The starting design was a 91-residue minibinder that lay with its third helix against a phage ABA sandwich domain-containing protein, possibly a single domain of it. All structures and binding effects here are model predictions, and experiments might show something different.

Target sequence: MKKYNCNNTLEYVHEAARMCRAFDKCNGCDGCPLVKKSCCGIFDVTPEHIRRVQAWSDNHPEITLTGKQVEIFKALNLLGFRYIAKDSDGAVYAFTERPGKGLEAWGGNGEYFSVKVLRSEVSAAISALVNWSDEEPLCIAEALEQAEEANP

Starting design: MSEEERELERRREALIRRVERLRRKIEAYPPSVGPRSRRRALGLAALILRRLRRRPKPRLVIELLEDRFLEVIFLYERVQRRARGEGPDPR

Folding the sequences together gives this model.
């Protein structure tokens, strides 16, 4: 996955724009790190704003799937699974509904299964995309959408 | 129909038969025996069968369902252990 350094101006602009689009898809500007008193602060490129965009960027890596991973995610999506997440002990699960991050594990409603039940090459390909440090689960639909945009 | 398509259809049909056979074995236990594992196993078996109903299927979908069937086998083994009294304290 590509990691960005938001102290670089072009990478900051790239990640700030990506963050803005992500918020626009879900909440609009509600909860955006660059909103001050209901006003957008995206043009105020301060050290504090750079840190906030960097933190967001570190927690929302740009999703880049290999061809094999795209194939696997398409199959999981056909089977009704929507999210992937890794627990603190390294166990990786596929979920039909968005899981919440607990103290040591992801949990929630819906069906889930451990990807270790899948053949080793498939399990490894899924496990490579997620870490316990992630604050959000990996959304299969978003990962597939980003892969199509990267390879028009 | 290509050779690959013929192979995948054979695999799909074989998986349906294996899941149906195992489902019948699980159903032969009373609902009171390992009820959580039994319910989960039957639910997963039904889900697998529902996904296999449509043809044709991409190879990777069939392979993932074959792998998920191993989970049904694991749950069946847990039902068998409960039926033998190994839950509370078998010795």
């Amino acid at each position: 996955m590509k990691k960005y350094n938001c102290n670089n101006t072009l990478e900051y602009v790239h990640e700030a724009a990506r963050m803005c689009r992500a918020f626009d898809k879900c909440n609009g500007c509600d909860g955006c790190p660059l909103v001050k008193k209901s006003c957008c602060g995206i043009f105020d490129v301060t050290p504090e704003h750079i840190r906030r965009v960097q933190a967001w960027s570190d927690n929302h890596p740009e999703i880049t799937l290999t061809g094999k991973q795209v194939e696997i995610f398409k199959a999981l999506n056909l089977l009704g699974f929507r999210y992937i997440a890794k627990d603190s002990d390294g166990a990786v699960y596929a979920f039909t509904e968005r899981p919440g991050k607990g103290l040591e594990a992801w949990g929630g409603n819906g069906e889930y299964f451990s990807v270790k039940v899948l053949r080793s090459e498939v399990s490894a390909a899924i496990s490579a995309l997620v870490n316990w440090s992630d604050e959000e689960p990996l959304c299969i639909a978003e990962a597939l959408e980003q892969a199509e945009e990267a390879n028009p | 129909m290509s050779e690959e398509e013929r192979e995948l259809e054979r695999r799909r049909e074989a998986l349906i038969r294996r899941v149906e056979r195992l489902r019948r074995k699980i159903e032969a236990y009373p609902p009171s025996v390992g009820p959580r594992s039994r319910r989960r196993a039957l639910g997963l078996a039904a889900l697998i069968l529902r996904r296999l109903r449509r043809r044709p299927k991409p190879r990777l979908v069939i392979e993932l369902l074959e792998d998920r069937f191993l989970e049904v086998i694991f749950l069946y083994e847990r039902v068998q252990r409960r039926a033998r009294g190994e839950g509370p304290d078998p010795r």

The binder's Leu60, Val61, Leu64 and Leu65 covered a largely hydrophobic helical patch that included the target's Ile72, Ala75, Leu78 and Leu79. Nearby, the binder's Glu63, Glu66 and Asp67 formed salt bridges with Arg119 in a target loop. Each trial was compared with the template, meaning the best design up to that point.

## Trial 1: R51N

R51N was computed to be strongly unfavorable. Arg51, in the binder's second helix, had rested against the target's Leu79 and hydrogen-bonded to its backbone. With asparagine there was no reliable pose, perhaps because the short side chain lacked arginine's reach.

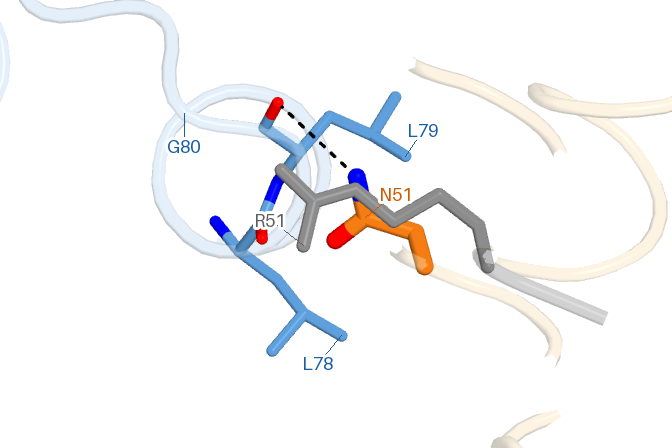
R51N beside the target's Leu78, Leu79 and Gly80, with the old side chain gray, the new one orange and target residues blue. Dashes in these pictures mark polar contacts in a single prediction; a bond that most other predictions lack is treated as absent in the text.

## Trial 2: E66Q

The replacement E66Q was computed to be highly unfavorable. Glutamine keeps roughly the shape of the binder's Glu66 but cannot form its salt bridge with the target's Arg119. The complex could no longer be modelled with confidence, suggesting that the charge mattered.

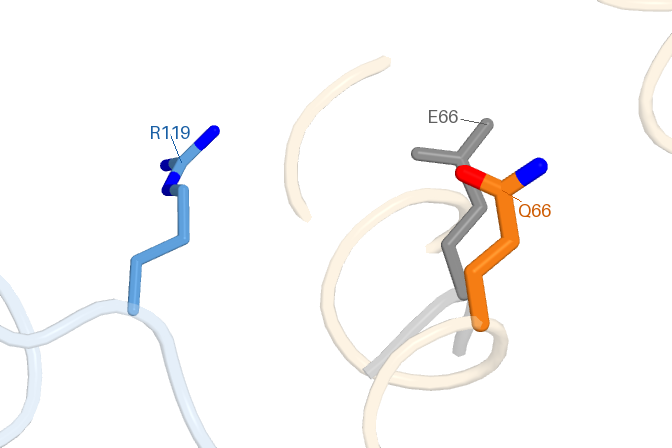
E66Q with the target's Arg119.

## Trial 3: R40D

For R40D, the computed effect was very unfavorable. The second helix's Arg40 had only grazed the target's Tyr112, yet the variant found no dependable placement. So faint a contact does not explain the result.

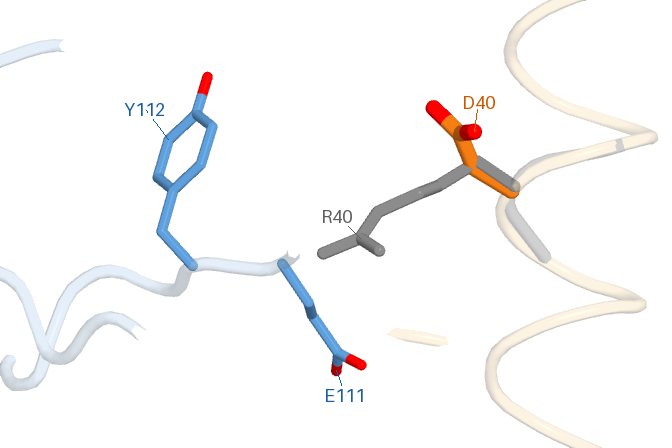
R40D, overlaid on the template's pose, near the target's Glu111 and Tyr112.

## Trial 4: E63G

E63G was computed to be unfavorable. The binder's Glu63 had engaged the target's Arg119 through packing, a salt bridge and a backbone hydrogen bond. Glycine removes the side chain and tends to loosen helices, either of which might explain why the pose became uncertain.

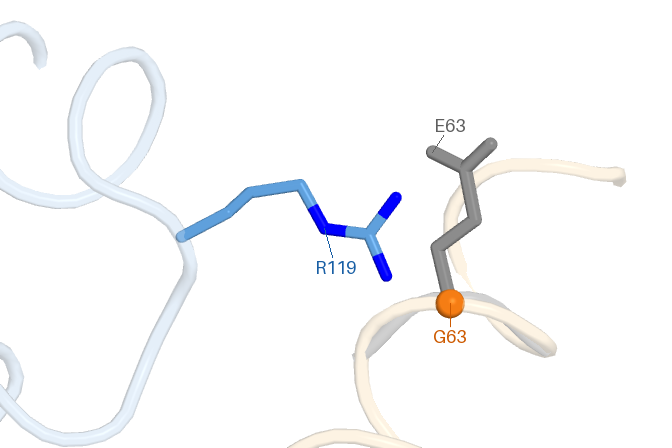
E63G, superimposed on the template's pose, with the target's Arg119.

## Trial 5: R40E

R40E came out as strongly unfavorable in the computation. As with aspartate, giving up Arg40's light touch on the target's Tyr112 left no trustworthy pose. Both replacements reversed the charge near the target's Glu111, so repulsion is possible, though the contacts do not establish it.

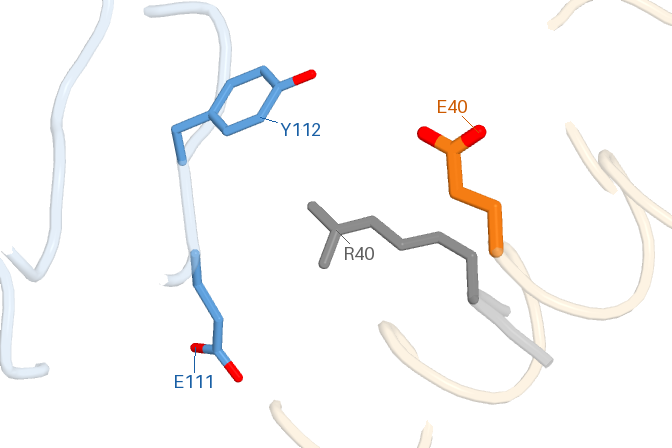
R40E near the target's Glu111 and Tyr112.

## Trial 6: R51E

The computed outcome of R51E was heavily unfavorable, and its placement was unresolved. Glutamate is longer than asparagine, but its carboxylate cannot donate a hydrogen bond to a backbone carbonyl, as Arg51 presumably did at the target's Leu79.

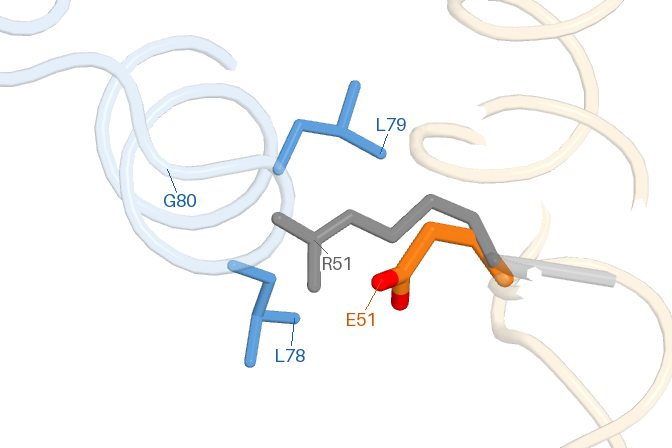
R51E, laid onto the template's pose, beside the target's Leu78, Leu79 and Gly80.

## Trial 7: R68Y

R68Y was computed to be strongly favorable. Arg68, in the third helix, had formed a salt bridge with the target's Glu111 and leaned on Phe113. Tyrosine gave up the bridge, nestled among the target's Phe81, Phe113, Val117 and Leu118, and hydrogen-bonded to the backbone of Ser114. An aromatic ring with a polar tip seems well suited to this hydrophobic site edged by backbone.

The second helix also joined in, with the binder's Leu44 meeting Phe113 and its Leu47 meeting Phe81 and Phe113. The binder's Arg11 no longer sat near the like-charged Arg119. This variant became the template.

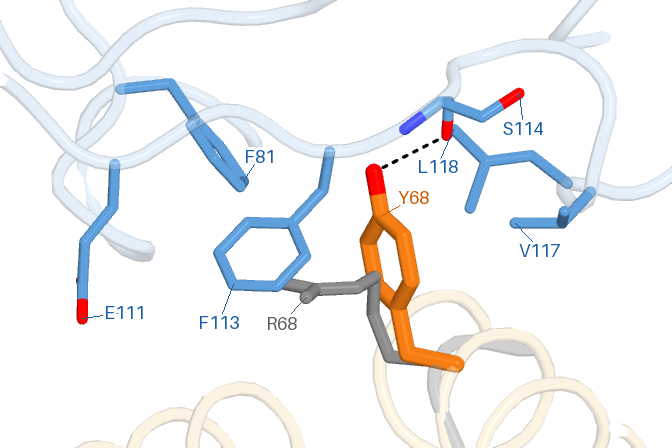
R68Y among the target's Phe81, Glu111, Phe113, Ser114, Val117 and Leu118.

## Trial 8: L64F

On the new template, L64F was computed to be unfavorable. The binder's Leu64 now touched the target's Leu79, Leu118 and Val122, and phenylalanine kept these while adding Ile72, Ala75 and Leu76. The binder's Val61 also reached Leu79, but its Leu47 left Phe81 and its Glu63 lost the backbone hydrogen bond to Arg119. The larger ring may have gained its contacts by displacing its neighbors.

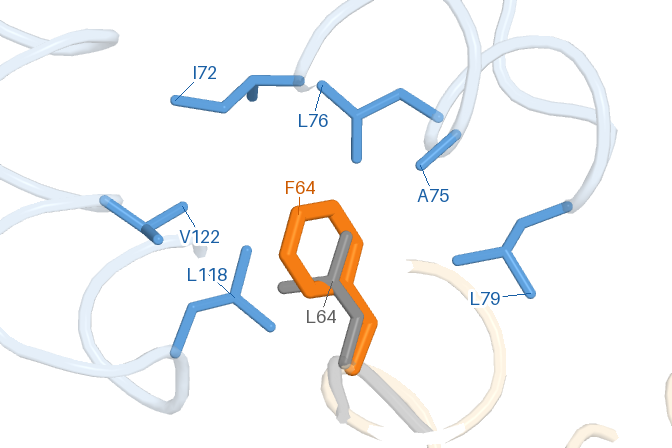
L64F with the target's Ile72, Ala75, Leu76, Leu79, Leu118 and Val122.

## Trial 9: E63I

With E63I, the computed result was sharply unfavorable. No convincing pose remained once the binder's Glu63 was gone. Isoleucine, like glycine, offers no charge to the target's Arg119, and its branched shape may also have fitted poorly.

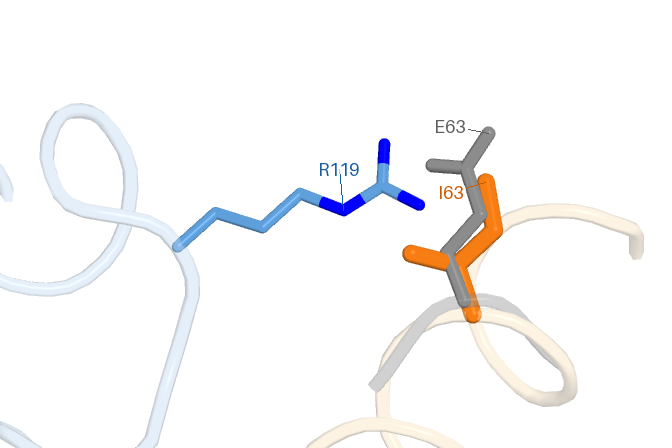
E63I with the target's Arg119.

## Trial 10: D67Q

D67Q was computed to be very unfavorable. Like the binder's Asp67, glutamine lay against the target's Leu118 and Arg119 and hydrogen-bonded to the Arg119 backbone, but the salt bridge disappeared. The binder's Glu63 also lost its packing and backbone hydrogen bond with Arg119, while Leu64 traded the target's Val122 for Ala75 and Arg40 settled against Tyr112. A short acid appeared to hold this region better than a longer, neutral amide.

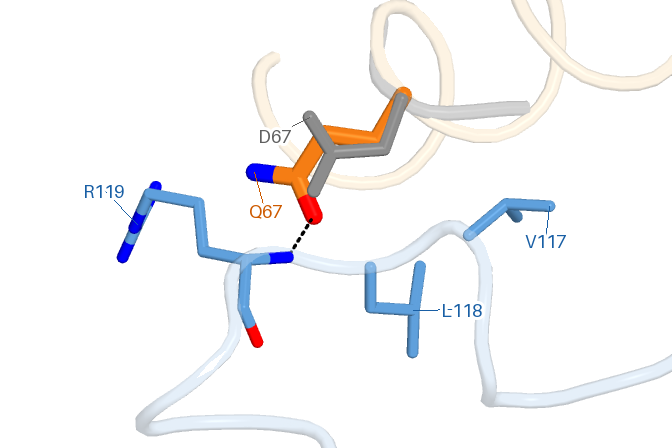
D67Q beside the target's Val117, Leu118 and Arg119.

## Trial 11: R51F

The replacement R51F was computed to be deeply unfavorable. In this template, Arg51 touched the target's Leu79 and hydrogen-bonded to the backbone of Leu78. Phenylalanine kept only the packing, and the binder's Val61 and Leu64 lost touch with Leu78 and Val122, respectively. Together with the asparagine and glutamate results, this suggested a need for a long hydrogen-bond donor.

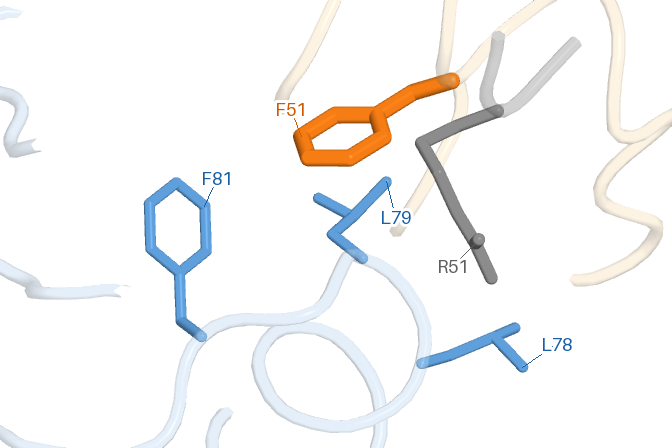
R51F beside the target's Leu78, Leu79 and Phe81.

## Trial 12: E63Y

The computation rated E63Y unfavorable. Tyrosine preserved Glu63's packing and backbone hydrogen bond with the target's Arg119, but not the salt bridge. Every replacement tried here removed the negative charge and fared worse, making charge the simplest shared explanation.

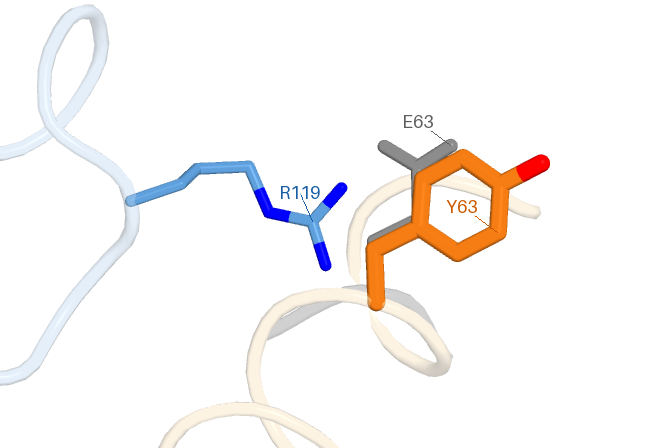
E63Y with the target's Arg119.

## Trial 13: L44F

L44F was computed to be strongly unfavorable. Both leucine and phenylalanine at this second-helix position touched the target's Phe113, so the ring found no new partner. Meanwhile, the binder's Tyr68 lost its hydrogen bond to the Ser114 backbone, possibly because the added bulk disturbed its seating.

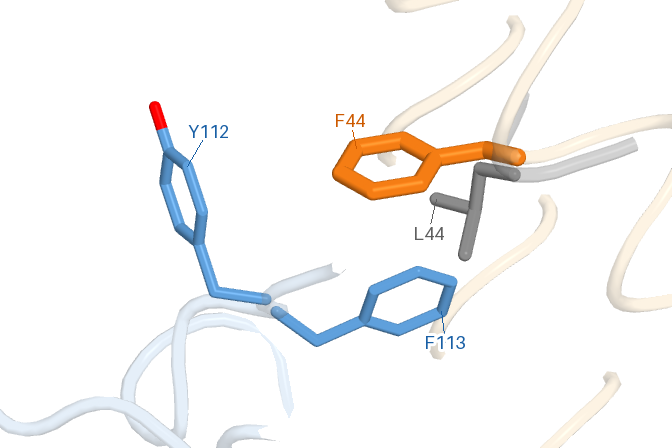
L44F near the target's Tyr112 and Phe113.

## Trial 14: D67S

For D67S, the computed effect was highly unfavorable, with no reliable pose. Serine is small and polar but cannot reproduce Asp67's salt bridge to the target's Arg119. Since both a smaller and a larger neutral residue fared poorly, the acid itself probably mattered.

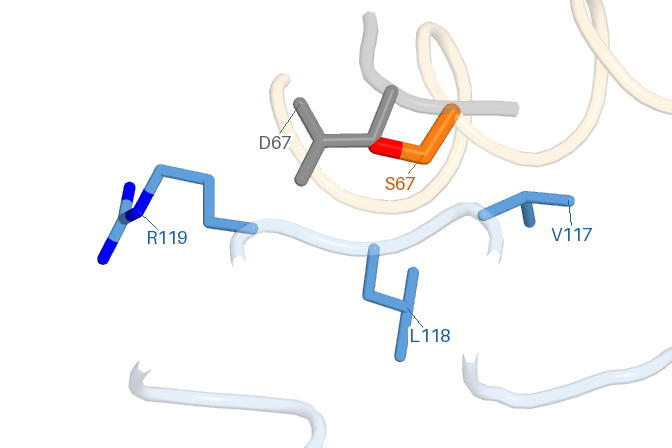
D67S beside the target's Val117, Leu118 and Arg119.

## Trial 15: E71I

E71I was computed to be very unfavorable. The binder's Glu71, in the third helix, had rested on the target's Val117. Isoleucine might seem a natural partner for valine, yet the variant could not be placed with confidence. The original contact alone does not explain why.

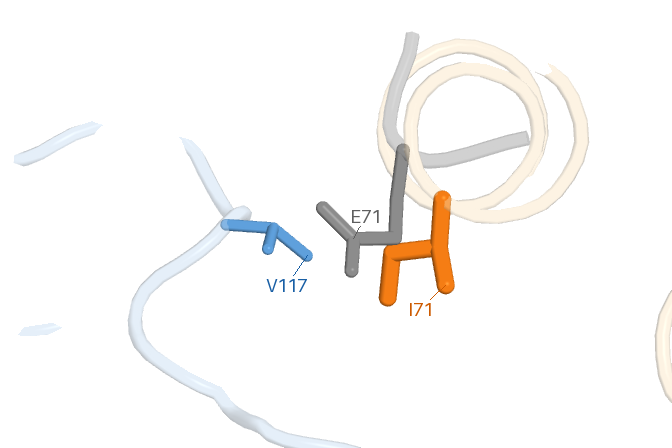
The binder's E71I with the target's Val117.

## Trial 16: K57F

K57F was computed to be favorable. Neither lysine nor phenylalanine at this binder loop position made lasting contact with the target, but the binder's Arg51 and Pro56 gained packing against the target's Leu78. The effect was probably indirect, perhaps a change in how the loop sat. The replacement was kept.

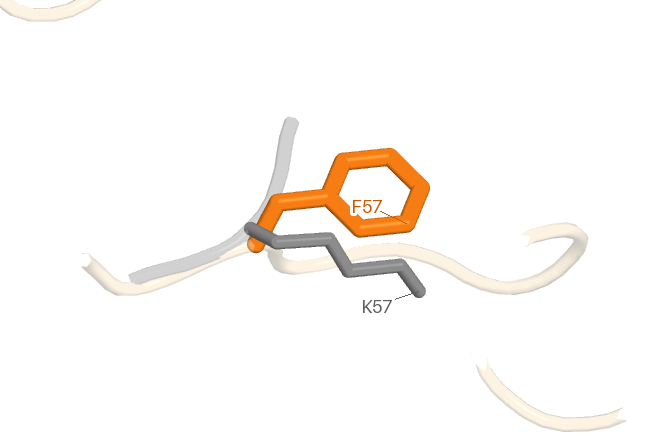
K57F, with no target residue close enough to be drawn.

## What the predictions favor

The best design carried R68Y and K57F. It had a confidently modelled interface and was computed to be far more favorable than the start.

Final design: MSEEERELERRREALIRRVERLRRKIEAYPPSVGPRSRRRALGLAALILRRLRRRPFPRLVIELLEDYFLEVIFLYERVQRRARGEGPDPR

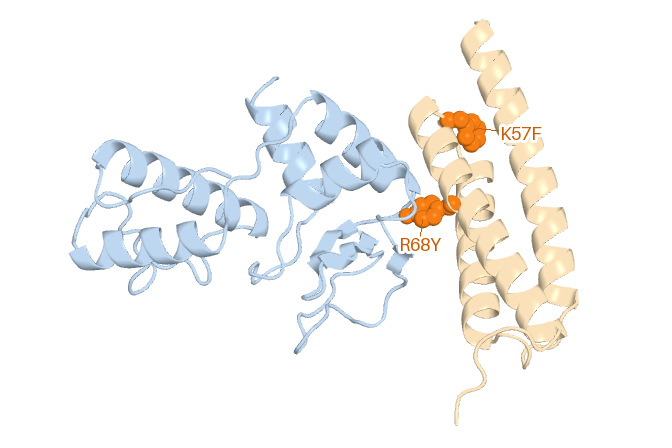
The final complex, with the target pale blue, the binder pale orange and the side chains that differ from the start as orange spheres.

The predictions favor a closely fitted hydrophobic center. The binder's Leu60, Val61, Leu64 and Leu65 covered the target's helical patch, while Tyr68, Leu44 and Leu47 gathered around its Phe113. Position 68 suited an aromatic side chain able to hydrogen-bond, whereas leucine outperformed phenylalanine at 44 and 64.

Around that center, the predictions favor acids at binder positions 63 and 67, facing the target's Arg119, and arginine at 51 to reach the backbone near Leu78 and Leu79. Glu66 also mattered in the starting design, although it was not among the final contacts. Phenylalanine at 57 seemed to help indirectly.

The changes to avoid were neutralizing those acids, swapping out Arg51, adding bulk at the already packed leucines 44 and 64 and, for less clear reasons, putting an acid at 40 or isoleucine at binder position 71.